User: Which surface of the target does this 64-residue minibinder cover? The target is the putative pre-16S rRNA nuclease from Thermoanaerobacter pseudethanolicus.

Target sequence: MRIMGLDVGDKTIGVAISDLSGTIAQGLTTIKRSSNKKDFERIKQIINEYEVGMIIVGLPKNMNGTLGPQGQKVMRFVEHLKEAFSIPIILWDERLTTVEAQRVLIEKADISRAKRKEVIDKLAAVLILQNYLDSQKNK

Starting binder: GPENMSVEELKEELKKMFIEFAKNMDDDKLFNKISIYLIFLHRKGGKEAVKEMIKLFIEILAEQ

In silico complex, binder last:
């Protein structure tokens, strides 16, 4: 089975998928969010197509470890995701990756084209999933 | 391949590949290669090396 990684934002969800051995993350797509129903239908299609057995969701936290507004939104998204799907869903602290710094740099740079943001979101999902996969090798 | 490259070699190749990729951002094979090289950069150079490279990628995108 494969593992899926998600970078959940307000307007988009970056998606990465593992190889069959769970060793290497690859970028798959970026979902343009519209409604939970439509977003989850797209996620369901990916789960079925790639035989996904687990979902890793990046969890943004403040530097002091507390949950900010974006982290609260992700927690609510995951609550709904758990209601919709029976496979394991694991939250992964984004402070263990470069994704938190990446989001600050994107905002500061005022990247205007949606395609540019989609590329960065997909890359964020890869980095989240890969950090999780690498952490499992040491167990 | 990237497994045999130094941190400095990885950074230089990533810069070249991302400049090429940023021209139209439609090359999935090149994106996957960039992603693999970033994974090796993280393994060899740690989080700080990857942060530097992501900053450069964002700067390249902002210049478009």
């Amino acid at each position: 089975m494969r593992i899926m990684g998600l970078d959940v934002g307000d307007k988009t969800i970056g998606v990465a998928i593992s190889d069959l051995s769970g060793t290497i993350a690859q970028g798959l797509t970026t979902i343009k969010r519209s409604s939970n129903k439509k977003d989850f239908e797209r996620i369901k299609q990916i789960i079925n197509e790639y035989e996904v057995g687990m979902i890793i969701v990046g969890l943004p936290k403040n530097m002091n470890g507390t949950l900010g507004p974006q982290g609260q939104k992700v927690m609510r998204f995951v609550e709904h995701l758990k209601e919709a799907f029976s496979i394991p869903i694991i939250l992964w602290d984004e402070r263990l990756t470069t994704v938190e710094a990446q989001r600050v740099l994107i905002e500061k740079a005022d990247i205007s084209r949606a395609k540019r943001k989609e590329v960065i979101d997909k890359l964020a999902a890869v980095l989240i999933l890969q950090n999780y996969l690498d952490s499992q090798k040491n167990k | 391949g990237p497994e045999n490259m130094s941190v400095e070699e990885l950074k230089e190749e990533l810069k070249k590949m991302f400049i090429e990729f940023a021209k139209n951002m439609d090359d999935d094979k090149l994106f996957n290669k960039i992603s693999i090289y970033l994974i090796f950069l993280h393994r060899k150079g740690g989080k700080e090396a990857v942060k530097e490279m992501i900053k450069l990628f964002i700067e390249i995108l902002a210049e478009q």

Model: It covers a mostly helical face, where the target's nonpolar Leu105, Ile106, Val119 and Leu123 lie among charged residues such as Lys115, Arg116 and Asp134. All structures and binding outcomes here are predictions, with no measurements behind them. Each trial edits the current lead, initially the starting binder, and is compared with it.

User: Does S35A improve binding to the target?

Model: Yes, it is predicted to, and it becomes the current lead. Ser35, in the binder's second helix, grazes target Leu123 and Val126, while alanine grazes only Val126. Losing a hydroxyl may suit these nonpolar neighbours. Binder Asn32 also gains a hydrogen bond to the backbone of target Gly27.

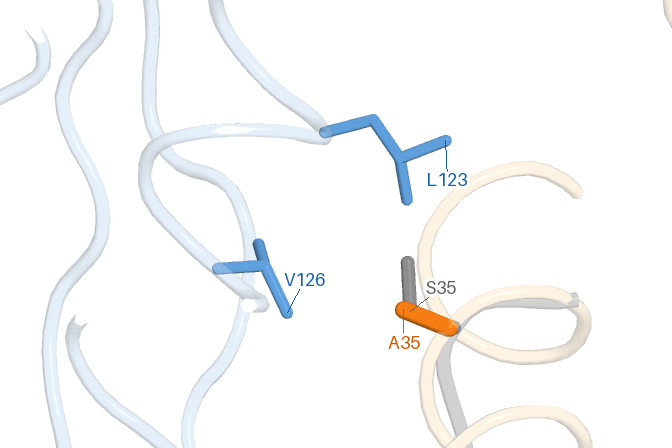
S35A beside target Leu123 and Val126, with the old side chain gray, the new one orange and target residues blue. Only one of the repeated predictions is pictured each time, with dashes for its possible hydrogen bonds; the discussion ignores those that don't recur across predictions.

User: State whether F31L with L61S is favourable or unfavourable for binding.

Model: Strongly unfavourable, as predicted. In the current lead, second-helix Phe31 rests against target Gly27, Val119, Lys122 and Leu123, and third-helix Leu61 against target Ile111, Arg116 and Ile120. The variant cannot be placed reliably. Both edits remove nonpolar bulk, but this trial cannot separate their effects.

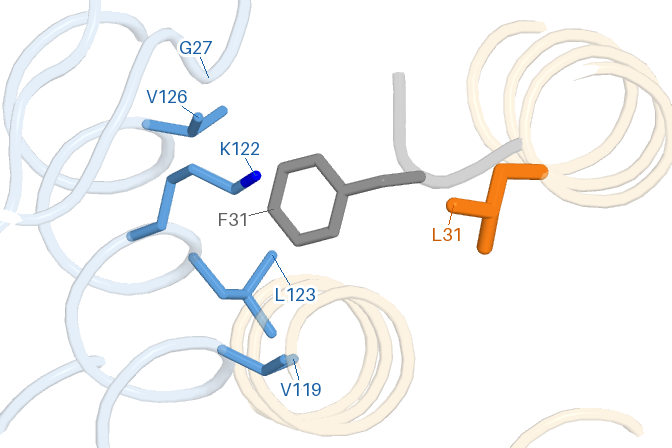
F31L, with the variant laid onto the earlier pose, near target Val119, Lys122 and Leu123.

User: Does binding get worse or better with F31L alone?

Model: Worse, the prediction says. Leucine keeps target Val119 and Lys122 but loses Gly27 and Leu123, and binder Asp26 loses its salt bridge to target Lys115. The ring seems to span a patch that leucine cannot.

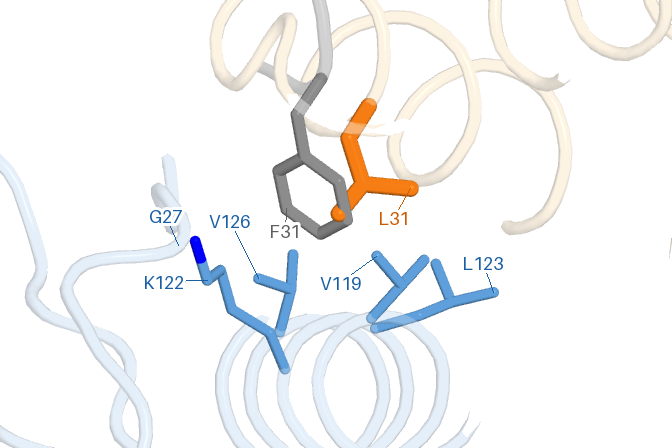
F31L among target Gly27, Val119, Lys122 and Leu123.

User: Is the M25E variant a stronger binder than the current lead?

Model: Yes, it is predicted to be stronger, and it is kept. Met25, in a binder loop, lies against target Lys115, Arg116 and Val119. Glutamate concentrates on Arg116 and forms a salt bridge, which plausibly suits this positively charged patch.

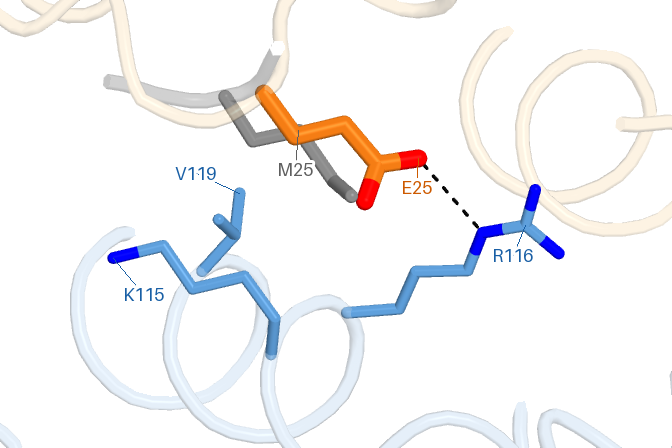
M25E beside target Lys115, Arg116 and Val119.

User: Assess whether R43W is likely to gain or lose affinity.

Model: It is expected to gain affinity, and it carries forward. Arg43, in the binder's second helix, pairs with target Asp134 but sits near the like charge of Lys137. Tryptophan hydrogen-bonds to Asp134 and lies against both it and target Ile24, probably adding packing while relieving repulsion.

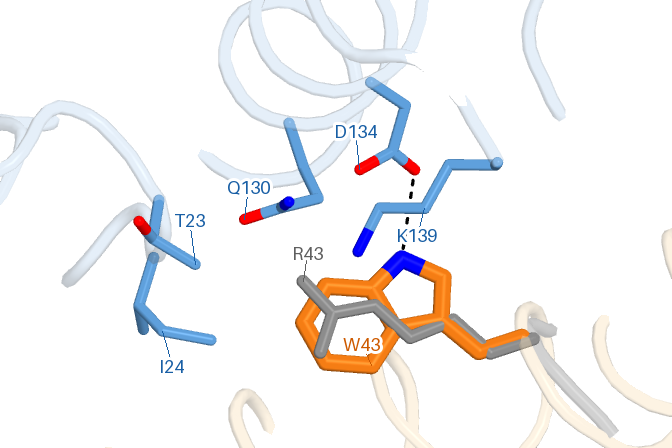
R43W near target Ile24, Gln130 and Asp134.

User: Does F31V with I36V improve binding?

Model: No, it makes predicted binding far worse. Binder Val31 reaches only target Val119, giving up Lys122 and Leu123. On the same helix, Ile36 brushes target Ile24, whereas valine makes no lasting contact. Losing the ring fits the F31L result, although I36V may contribute.

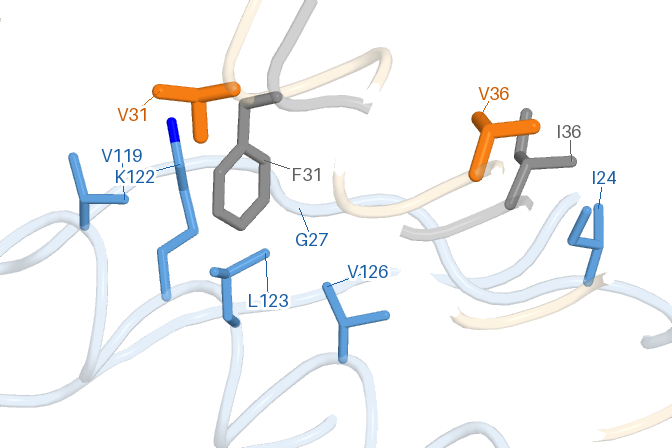
F31V and I36V with target Ile24, Val119, Lys122 and Leu123.

User: Is F57M favourable or unfavourable?

Model: Unfavourable, according to the prediction. At this position in the binder's third helix, both side chains touch target Leu123, so the contacts alone don't explain it. A rigid ring may fit better than a flexible chain.

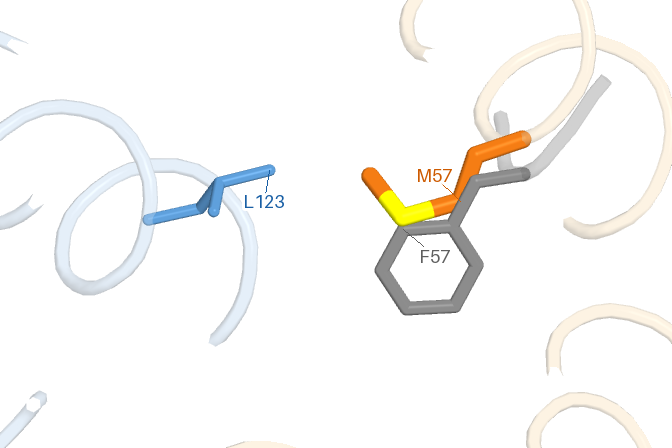
F57M beside target Leu123.

User: Can you tell me whether binding gets worse or better with K51I?

Model: Better, by the prediction, so it joins the current lead. Both residues, on the binder's third helix, meet target Thr98 and Ala101, where a nonpolar side chain may sit more comfortably than a charged one. Binder Gln64 also gains a backbone hydrogen bond to target Arg113.

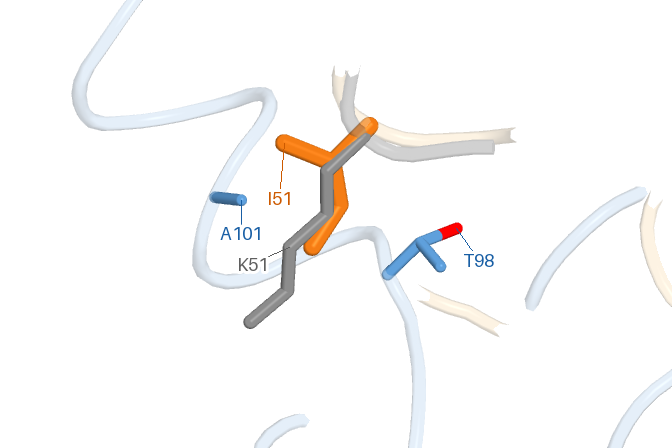
K51I beside target Thr98 and Ala101.

User: Is the N32M variant a stronger binder than the current lead?

Model: No, it is predicted to be far weaker. Asn32, in the binder's second helix, hydrogen-bonds to the backbone of target Gly27. Methionine lacks the amide for that bond, a likely cause, though the variant has no dependable pose to inspect.

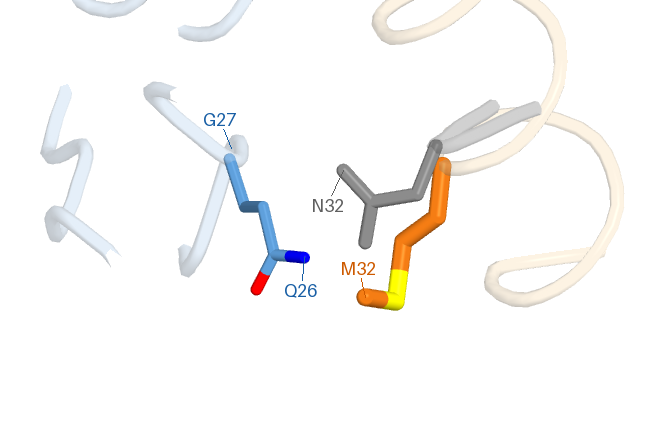
N32M near target Gln26 and Gly27.

User: Is F31W likely to gain or lose affinity?

Model: It is expected to lose a great deal. Binder Phe31 fits against target Val119, Lys122 and Leu123, while the tryptophan variant's placement is uncertain. Since smaller residues also fare poorly, the site seems selective for size and shape.

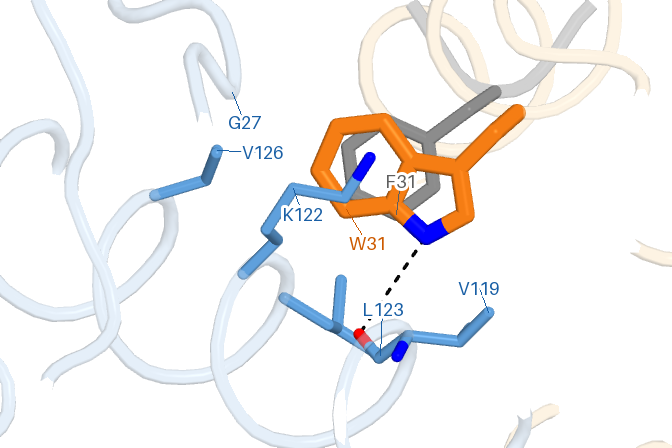
F31W among target Val119, Lys122 and Leu123.

User: Does W43R improve binding?

Model: No, it makes computed binding worse. Arginine restores the salt bridge with target Asp134 but gives up Ile24. This reversal supports the idea that tryptophan's packing and hydrogen bond are worth more here than the charge pair.

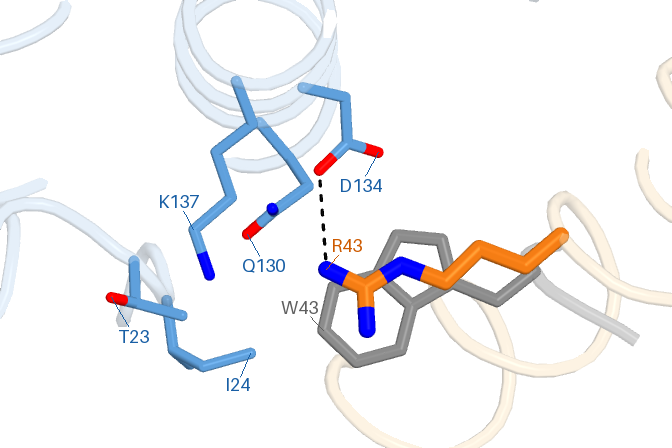
W43R near target Ile24, Asp134 and Lys137.

User: State whether I39Y is favourable or unfavourable.

Model: Very unfavourable in the prediction. Ile39, in the binder's second helix, contacts target Ile24 and Gln130. Tyrosine keeps Gln130, reaches Asp134 and hydrogen-bonds to Lys137, but both it and binder Trp43 lose target Ile24. Binder Glu25 loses its salt bridge too, so the larger ring may be unsettling the wider interface.

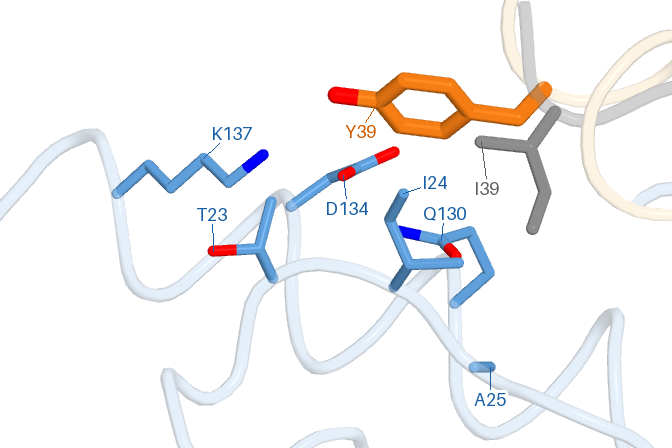
I39Y with target Ile24, Gln130, Asp134 and Lys137.

User: Does binding get worse or better with I58L?

Model: Most likely neither, as modelled, so the binder keeps Ile58. From the third helix, both isomers touch target Leu105, Ile106 and Ile111. Leucine adds Ile120 without evident benefit, suggesting that this nonpolar patch accepts either shape.

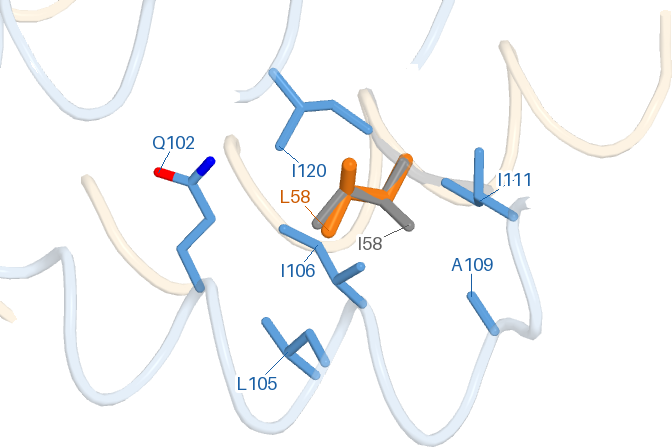
I58L among target Leu105, Ile106, Ile111 and Ile120.

User: Is the F57I variant a stronger binder than the current lead?

Model: No, it is predicted to be much weaker. Binder Phe57 leans on target Leu123, whereas isoleucine holds no consistent contact. The shorter, branched side chain probably cannot bridge the gap.

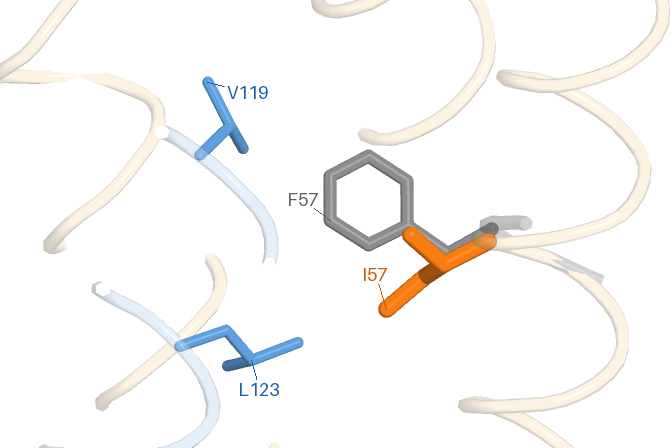
F57I near target Val119 and Leu123.

User: Assess whether D26S is likely to gain or lose affinity.

Model: Likely neither; predicted affinity holds, and Asp26 stays. This binder loop residue trades a salt bridge with target Lys115 for a hydrogen bond, which apparently serves about as well.

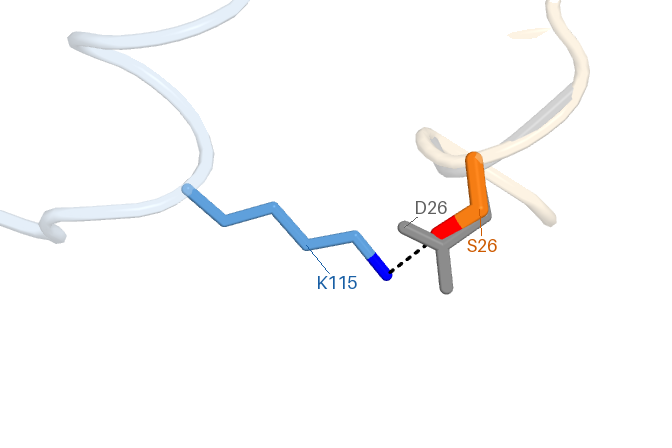
D26S beside target Lys115.

User: Does E25M with V50Q improve binding?

Model: Yes, predicted binding improves, and both edits are kept. Binder Met25 lies against target Lys115 and Arg116 without glutamate's salt bridge. In the third helix, Gln50 hydrogen-bonds to target Thr98, which valine simply touches. Since M25E helps earlier, V50Q may be responsible, but no variant isolates it.

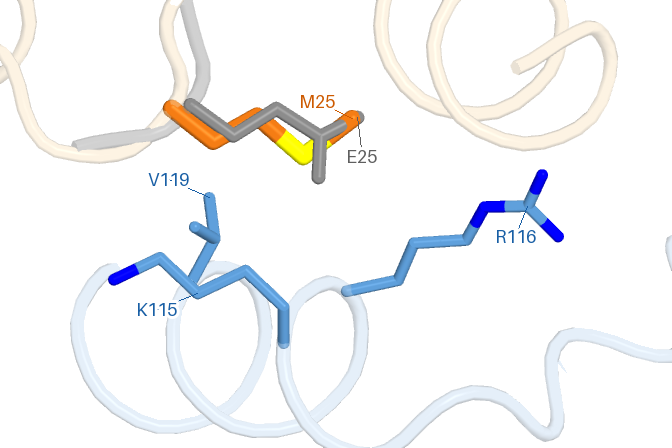
E25M beside target Lys115, Arg116 and Val119.

User: Is I54L favourable or unfavourable?

Model: Neither; it looks neutral in the prediction and is not kept. Ile54, in the binder's third helix, meets target Gln102 and Leu127. Leucine retains only Leu127, which may be enough.

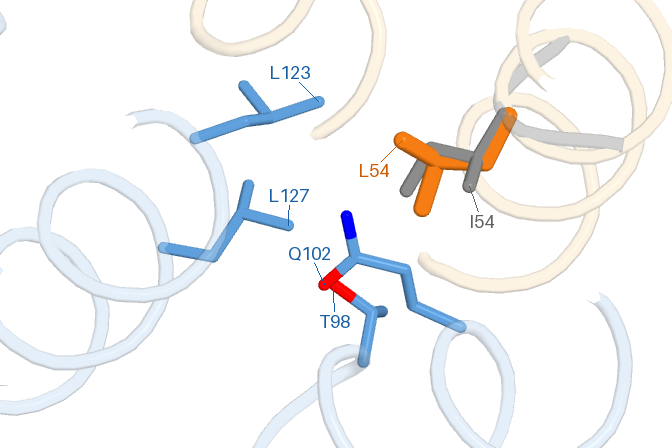
I54L near target Gln102, Leu123 and Leu127.

User: Does binding get worse or better with A62L?

Model: Neither is expected, so alanine stays. Near the end of the binder's third helix, Ala62 skims target Ala109, Ile111 and Arg116. Leucine settles against Ala109 and Ile111, but binder Leu61 and Gln64 lose backbone hydrogen bonds to target Arg116, perhaps cancelling the gain.

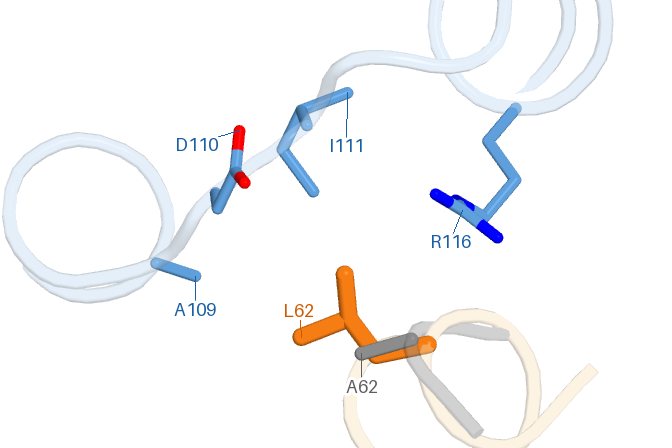
A62L beside target Ala109, Ile111 and Arg116.

User: Is the F57Y variant a stronger binder than the current lead?

Model: No, it is predicted to be equivalent, and the binder keeps Phe57. Tyrosine holds target Leu123 while losing Val119. Set beside methionine and isoleucine, this suggests that the aromatic ring is what matters.

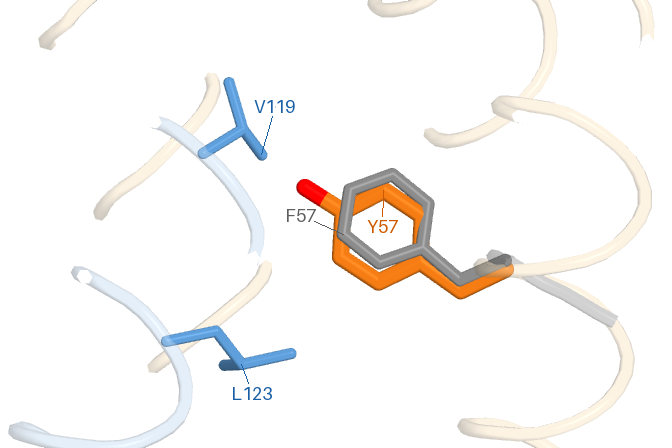
F57Y near target Val119 and Leu123.

User: Which design is best overall?

Model: The current lead, which carries S35A, R43W, V50Q and K51I, with position 25 back at methionine. Its predicted binding is far better than the start's, and its interface is modelled with confidence.

Final binder: GPENMSVEELKEELKKMFIEFAKNMDDDKLFNKIAIYLIFLHWKGGKEAQIEMIKLFIEILAEQ

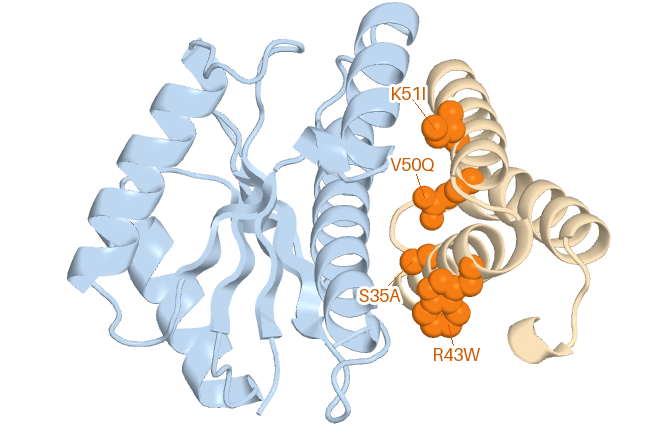
The final complex, with the target pale blue, the binder pale orange and side chains that differ from the start as orange spheres.

User: What does this target want from a binder?

Model: The predictions favour aromatic rings against target Val119 and Leu123: phenylalanine at binder position 31, and phenylalanine or tyrosine at 57. Along the binder's second helix, they favour Asn32 bonding to the backbone of target Gly27, alanine at 35, and Ile39 and Trp43 covering target Ile24. Near target Thr98 they favour isoleucine at binder position 51 and, less certainly, glutamine at 50. Binder positions 54, 58 and 62 tolerate leucine, and 26 accepts either aspartate or serine as a polar partner for target Lys115.

On the binder, they argue against shrinking or enlarging Phe31, removing the ring at 57, replacing Asn32 with methionine, putting tyrosine at 39 and returning to arginine at 43.